A minibinder against an Acinetobacter FadR-family regulator

The target is a DNA-binding transcriptional regulator of the FadR family from Acinetobacter, possibly one domain of the full protein.

Target sequence: MRSLGFVETRHGIGTFVKEQTVEQNFLLSNASLETINDIISLLELRISLESEAVFLASERRKQIHIDKMKAALEDFERHISSDANDGTVKADYDFHIAIAEASENQYFVDFLKYLGEKIIPRARVKSIEQSPENREEYLKAVHHDHVNIYNAIVDQDGLLARQMMRAHLSKSIKKFKQ

Starting binder, 66 residues: SRREWIRQMAQYVREGQIDAETLAESIARQTGGSAESRREMEPLLRRYAETGDPDVVEELAEVAER

The predicted pose of the binder on its target:
């Protein structure tokens, strides 16, 4: 099974049509190479920006920032067993936005908000290869990483927070480079 | 638990994702540990990174609990 796009259609098939014009159901494992490369490129940028934002957040966070991060973590956890990605995508995004807010540098916040939820790869592609059990296991691992980052921020441990954020986002890159 | 967290974080050091010095300092911060405790943990973390020997990470956890 495969999909999508308009660009290769001298043979006329599928991928010539813009992703949304020809295809009504685009399977995640059939995401275009362009989409996958864009996800990876954005994750590379996110590593640079968010590893520094989390360092600043660890130094500058106040209780209101901690409360927002914790709320996002609880929201993520509530949606792990959901059939749809929407809840965990929003909660994932909200967690990263809350960290940017805790950095007290509005440029980090504005940049992430400009990009929106598409910074979360699951918002853009779904993996066909994930069974419900494998998807849940993956989301639990993401949640675990987020909790460890959160704890480093609460502890004002900027060096640990930076390294853990880099490791977390690097794991996401490796997943898409398979 | 703290011991389980230490085992998990030590694996990050073995994978080259967290510096041994950084993790030793973080553990000391959480446990109220001395500079001496931090100095003991750092070489244990480096040895674990080199060998993967679970006995080394258990010794690390014991030092952290002092």
């Amino acid at each position: 099974m495969r999909s999508l796009g308009f660009v290769e259609t001298r043979h006329g098939i599928g991928t010539f049509v813009k992703e949304q014009t020809v295809e009504q159901n685009f399977l995640l494992s059939n995401a275009s190479l362009e989409t996958i490369n864009d996800i990876i490129s954005l994750l590379e940028l996110r590593i640079s920006l968010e590893s520094e934002a989390v360092f600043l957040a660890s130094e500058r966070r106040k209780q209101i920032h901690i409360d927002k991060m914790k709320a996002a973590l609880e929201d993520f956890e509530r949606h792990i067993s959901s059939d749809a990605n929407d809840g965990t995508v929003k909660a994932d995004y909200d967690f990263h936005i809350a960290i940017a807010e805790a950095s007290e540098n509005q440029y980090f916040v504005d940049f992430l908000k400009y990009l929106g939820e598409k910074i979360i790869p699951r918002a853009r592609v779904k993996s066909i290869e994930q069974s419900p059990e494998n998807r849940e296991e993956y989301l639990k691992a993401v949640h675990h990483d987020h909790v460890n980052i959160y704890n480093a921020i609460v502890d004002q441990d900027g060096l640990l927070a930076r390294q853990m954020m880099r490791a977390h986002l690097s794991k996401s890159i490796k997943k898409f480079k398979q | 638990s703290r011991r389980e967290w230490i085992r998990q974080m030590a694996q990050y050091v073995r994978e080259g994702q967290i510096d041994a010095e950084t993790l030793a300092e973080s553990i000391a911060r959480q446990t109220g540990g001395s500079a001496e405790s931090r100095r003991e943990m750092e070489p244990l973390l480096r040895r674990y990174a080199e060998t993967g020997d679970p006995d080394v990470v258990e010794e690390l956890a014991e030092v952290a609990e002092r």

Every structure and every outcome below was computed, not measured, so real binding may turn out differently.

1. Swap in R46E and the binder ends up, by prediction, binding just like the starting design, which was the running best at this point. Residue 46 sits on the binder's helix 3. The arginine there had no steady contact with the target, and neither did the glutamate that replaced it. The mutation reverses a charge, but it does so away from the modelled interface, which probably explains why so little changed. R46 stayed in the running best.

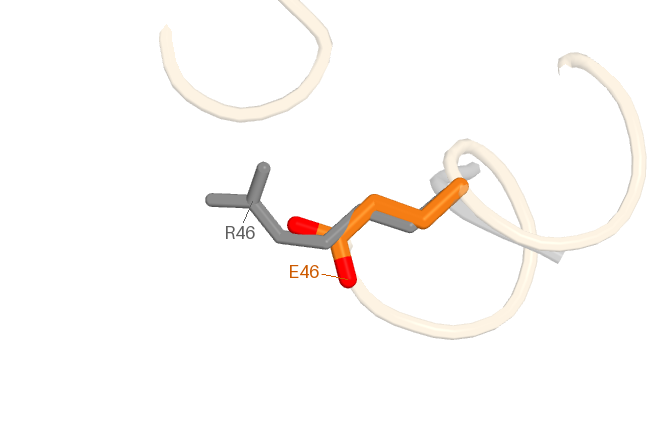
Close-up of R46E, with the old side chain in gray and the new one in orange; target residues would be blue, but none is close enough to be drawn. Only one of the repeated predictions is pictured each time, with dashes for its possible hydrogen bonds; the description keeps to bonds found in a majority of the models.

2. E4D and T22V in the binder, made together and compared with the running best, produced tighter predicted binding. Position 4, on helix 1, had no steady contact with the target before or after. Position 22, on helix 2, lies against the target's L159, L160 and Q163. The threonine touched all three and also hydrogen-bonded to Q163. The valine kept the three contacts and gave up the hydrogen bond. Valine is similar in size to threonine but lacks its polar hydroxyl, so it may sit more comfortably beside two leucines. That is only an inference, because the two mutations were never separated and the gain can't be assigned to either one. Both were carried forward.

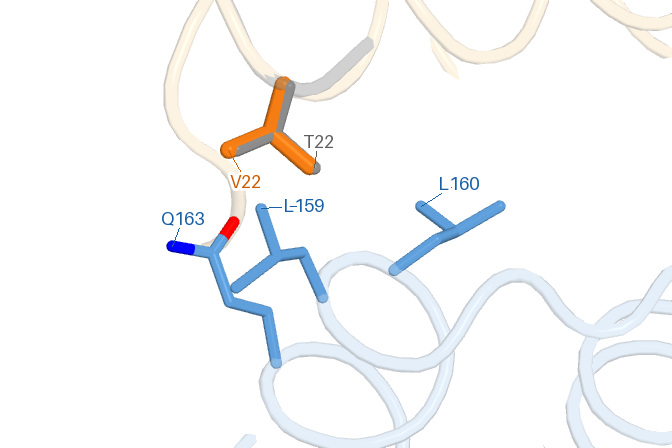
Close-up of T22V beside the target's L159, L160 and Q163.

3. The R46E variant was scored once more, this time against a running best that carried E4D and T22V. Its predicted binding was judged equivalent. The picture on helix 3 was the same as in step 1: neither the arginine nor the glutamate reached the target in a lasting way. The changes made elsewhere in the binder had evidently not brought this position into play. The running best kept R46.

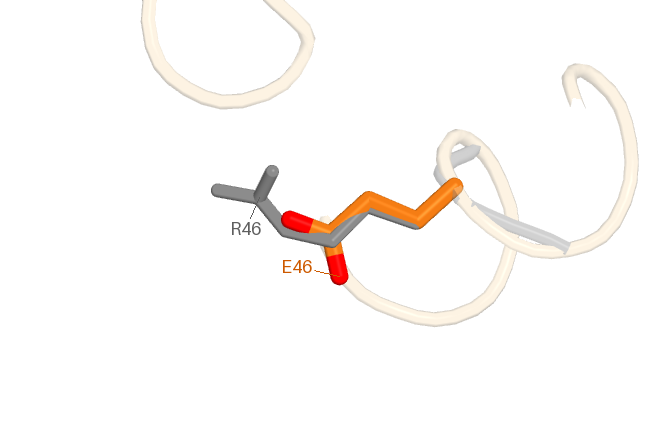
Close-up of R46E in the updated design, with no target residue close enough to be drawn.

4. Swap in Q8F and the binder is expected to bind about as well as the running best. Position 8 is on helix 1, facing the target's H144. The glutamine had hydrogen-bonded to that histidine, while the phenylalanine lay against it instead. Nearby, the binder's W5 picked up a hydrogen bond to the target's N148, and M9 lost its contact with the same residue. A flat aromatic ring can plausibly rest against a histidine, so one kind of contact may have made up for the other. Q8 was retained.

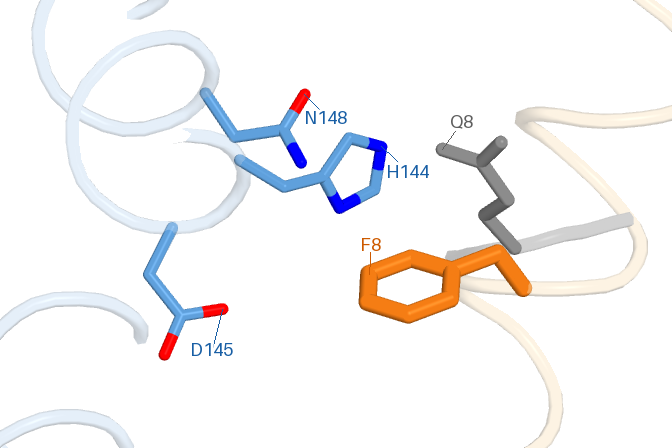
Close-up of Q8F near the target's H144, D145 and N148.

5. R29Y in the binder, when compared with the running best, produced looser predicted binding. R29 is on helix 2, and its positive side chain formed a salt bridge with the target's D157. The tyrosine made no contact with D157 and leaned on D155 instead. Further away, M9 lost its contact with N148. Tyrosine is large enough to reach this part of the target but carries no positive charge, and the loss of that charge beside an acidic residue is the likeliest reason for the drop. The running best kept R29.

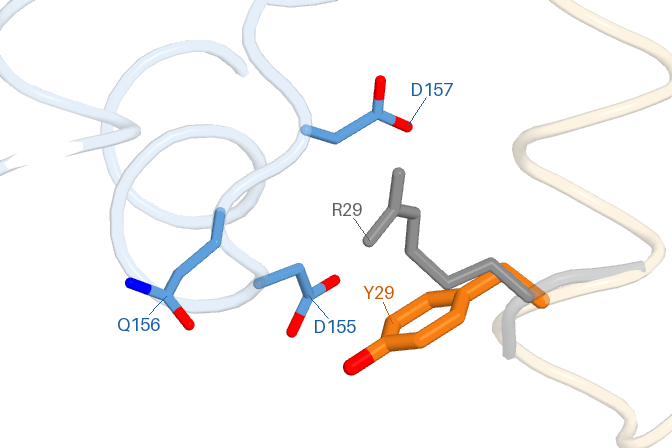
Close-up of R29Y near the target's D155, Q156 and D157.

6. The P43A variant was scored against the running best, and its predicted binding was judged better. Position 43 is on helix 3, and neither the proline nor the alanine had a steady contact with the target. The only recorded change at the interface was a loss, that of M9's contact with N148, so the contacts don't explain the gain. One possibility is that the effect lies within the binder itself, since alanine generally suits a helix better than proline does. P43A joined E4D and T22V in the running best.

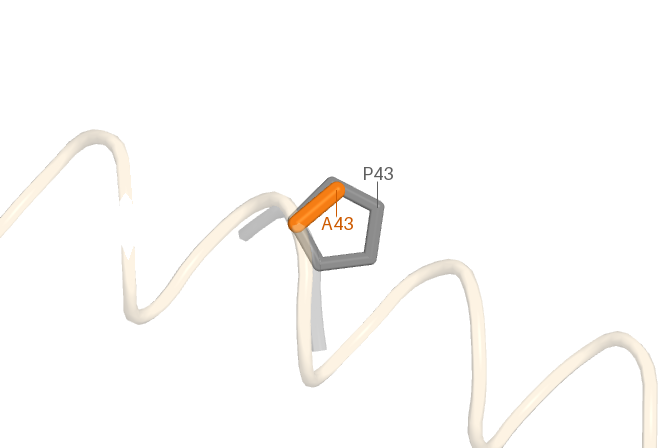
Close-up of P43A, with no target residue close enough to be drawn.

7. Swap in M9F and D19H together and the binder ends up, by prediction, far weaker. M9 is on helix 1 and rested on the target's M164. The phenylalanine touched M164 as well as N148 and L160, so it made more contacts, not fewer. D19 is in the loop after helix 1. There the histidine kept the backbone hydrogen bond to Q163, the side-chain hydrogen bond and the packing. The losses came from neighbors: Q8 no longer hydrogen-bonded to N148, nor Y12 to K171. Those lost bonds may account for part of the drop, but this pair can't show which mutation was responsible. Neither was kept.

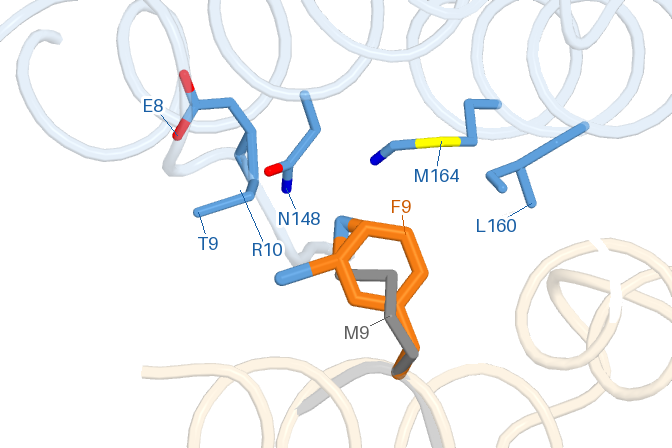
Close-up of M9F near the target's N148, L160 and M164, with the old binder laid onto the new pose.

8. D19T in the binder, when compared with the running best, produced looser predicted binding. The threonine held on to everything the aspartate had done with the target's Q163: the hydrogen bond from the backbone, the one from the side chain, and the packing. What disappeared was the hydrogen bond between the binder's Y12 and the target's K171. The contacts at position 19 itself therefore don't explain the result. Threonine does remove a negative charge, and that may matter here even though no direct partner for the charge appears in the model. D19 remained in place.

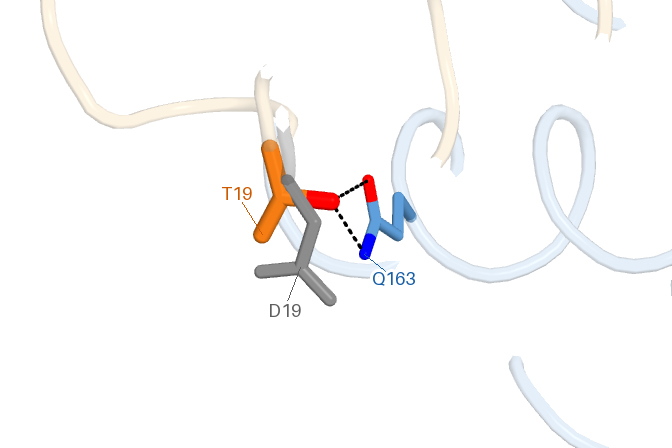
Close-up of D19T beside the target's Q163.

9. The V22D variant was scored against the running best, and its predicted binding was judged far worse. The valine, one of the mutations introduced in step 2, had been lying against the target's L159, L160 and Q163. With aspartate in its place, the model could not settle on a trustworthy placement of the binder, so there are no new contacts to compare. The likely problem is a charged side chain set against two leucines, which offer it nothing in return. V22 was kept.

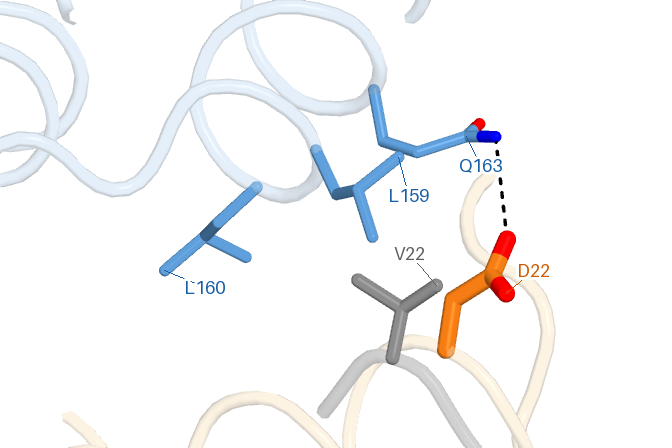
Close-up of V22D near the target's L159, L160 and Q163.

10. Swap in R29P and the binder is predicted to be far weaker. The arginine had packed against the target's D157 and formed a salt bridge with it. The proline made no steady contact with the target at all. Position 29 lies in helix 2, and proline tends to disturb helices, which may be why the predicted loss was larger than with tyrosine at the same position. The running best still carried R29.

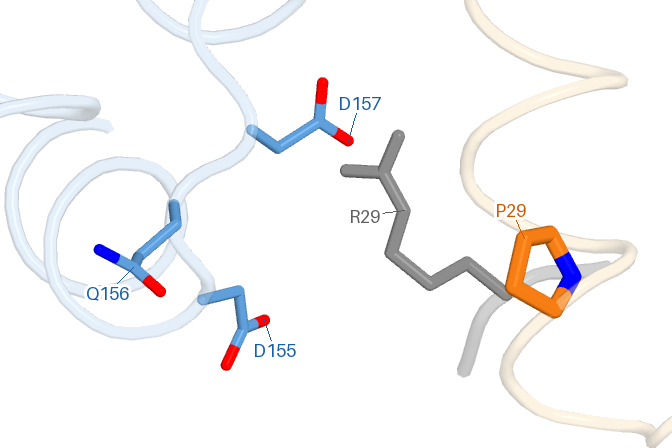
Close-up of R29P near the target's D155, Q156 and D157.

11. V22W in the binder, when compared with the running best, produced far looser predicted binding. The valine's contacts with the target's L159, L160 and Q163 were again the ones at stake. Tryptophan is hydrophobic, as valine is, but much larger, and the model found no dependable placement for the binder carrying it. The simplest inference is that the space beside these leucines is too small for so bulky a side chain. V22 stayed.

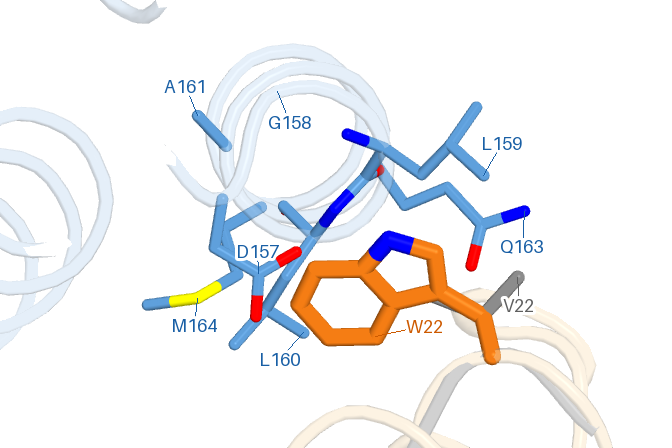
Close-up of V22W near the target's L159, L160 and Q163, with the variant laid onto the earlier design's pose.

12. The Q8E variant was scored against the running best, and its predicted binding was judged better. The glutamine had hydrogen-bonded to the target's H144 and N148 and packed against H144. The glutamate, nearly the same size, did all of that too. It also brought a negative charge close to the target's D145, which should be unfavorable by itself. Elsewhere, the binder's Y12 gained a packing contact with K171. Histidine can carry a positive charge, so an acid next to H144 may gain more than it loses to D145. Q8E was carried forward alongside E4D, T22V and P43A.

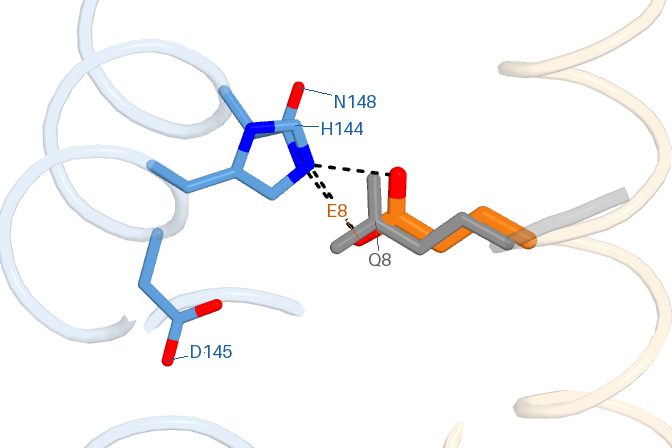
Close-up of Q8E near the target's H144, D145 and N148.

13. Swap in D19E and the binder ends up, by prediction, binding just like the running best. The glutamate is one carbon longer than the aspartate. It kept the backbone hydrogen bond to the target's Q163 and the packing against it, but lost the hydrogen bond from the side chain. Unlike threonine, it preserves the negative charge, which may be why the lost bond cost so little. D19 was left as it was.

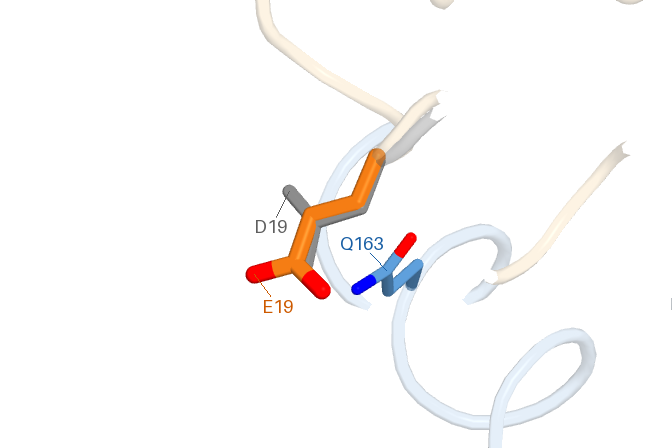
Close-up of D19E beside the target's Q163.

14. W5L and E8D in the binder, made together and compared with the running best, produced far looser predicted binding. W5, on helix 1, had packed against the target's L160 and M164. The leucine lost both and made only slight contact with N148. At position 8, the shorter aspartate kept its hydrogen bond and packing with H144 but no longer bonded to N148. Y12 also lost its packing on K171. There were gains, with I18 now touching M164 and Q30 hydrogen-bonding to D155, but they evidently did not compensate. Losing the broad tryptophan surface is a plausible main cause, though the pair doesn't prove it. W5 and E8 were both retained.

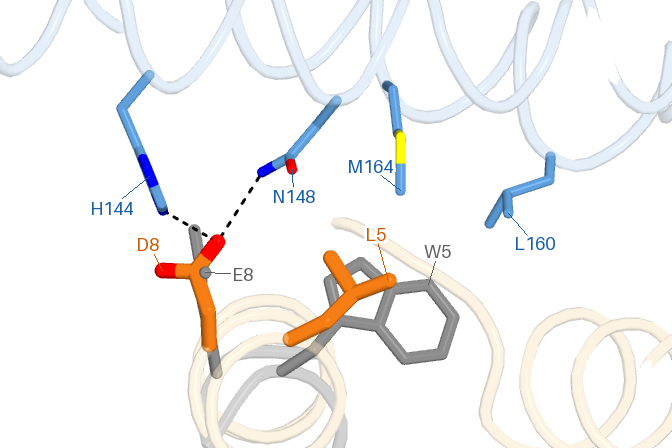
Close-up of W5L and E8D near the target's H144, N148, L160 and M164.

15. The variant carrying G33A and R46E was scored against the running best, and its predicted binding was judged equivalent. G33 lies in the loop after helix 2 and R46 on helix 3. None of the four side chains involved, old or new, had a steady contact with the target, which fits the lack of any clear effect. Neither mutation was adopted.

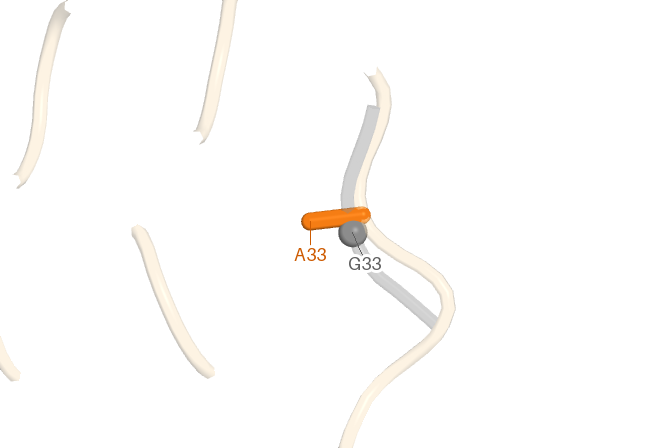
Close-up of G33A, with no target residue close enough to be drawn.

The overall best is therefore the design from step 12, which carries E4D, Q8E, T22V and P43A. It is predicted to bind far better than the starting design, and its modelled interface is a confident one.

Final binder: SRRDWIREMAQYVREGQIDAEVLAESIARQTGGSAESRREMEALLRRYAETGDPDVVEELAEVAER

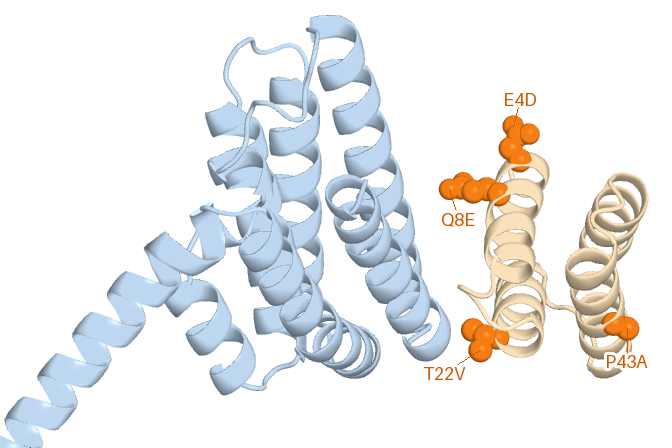
The whole final complex, with the target in pale blue, the binder in pale orange, and the side chains that differ from the start shown as orange spheres.

What this target wants from a binder, as far as the predictions go, is a hydrophobic center with well-placed charges around it. The center is formed by the target's L159, L160 and M164. V22 lies against the two leucines, and the predictions favor a small, uncharged side chain there: aspartate and tryptophan were both far worse. Valine's advantage over threonine is less certain, because it arrived together with E4D. W5 covers L160 and M164, and a large aromatic looks worth keeping, although leucine was tried only alongside E8D. M9 also touches M164; phenylalanine there was tested only together with D19H, so its own effect is unknown.

Around that center, the predictions favor glutamate at position 8, beside H144 and N148. Glutamine and phenylalanine were about equal to each other and a step behind. Position 19, next to Q163, seems to want an acid, since aspartate and glutamate were equivalent and threonine was worse. Position 29 calls for arginine near D155, Q156 and D157; tyrosine was worse there and proline far worse. Y12, against A167 and K171, and S26, bonded to D157, also contribute in the final model, but neither was ever varied.

Away from the interface, positions 33 and 46 appear tolerant, whereas P43A shows that a residue with no contact can still matter to the prediction. The things to avoid are a charge or excess bulk against the leucines, the loss of the positive charge facing D157, and proline within helix 2.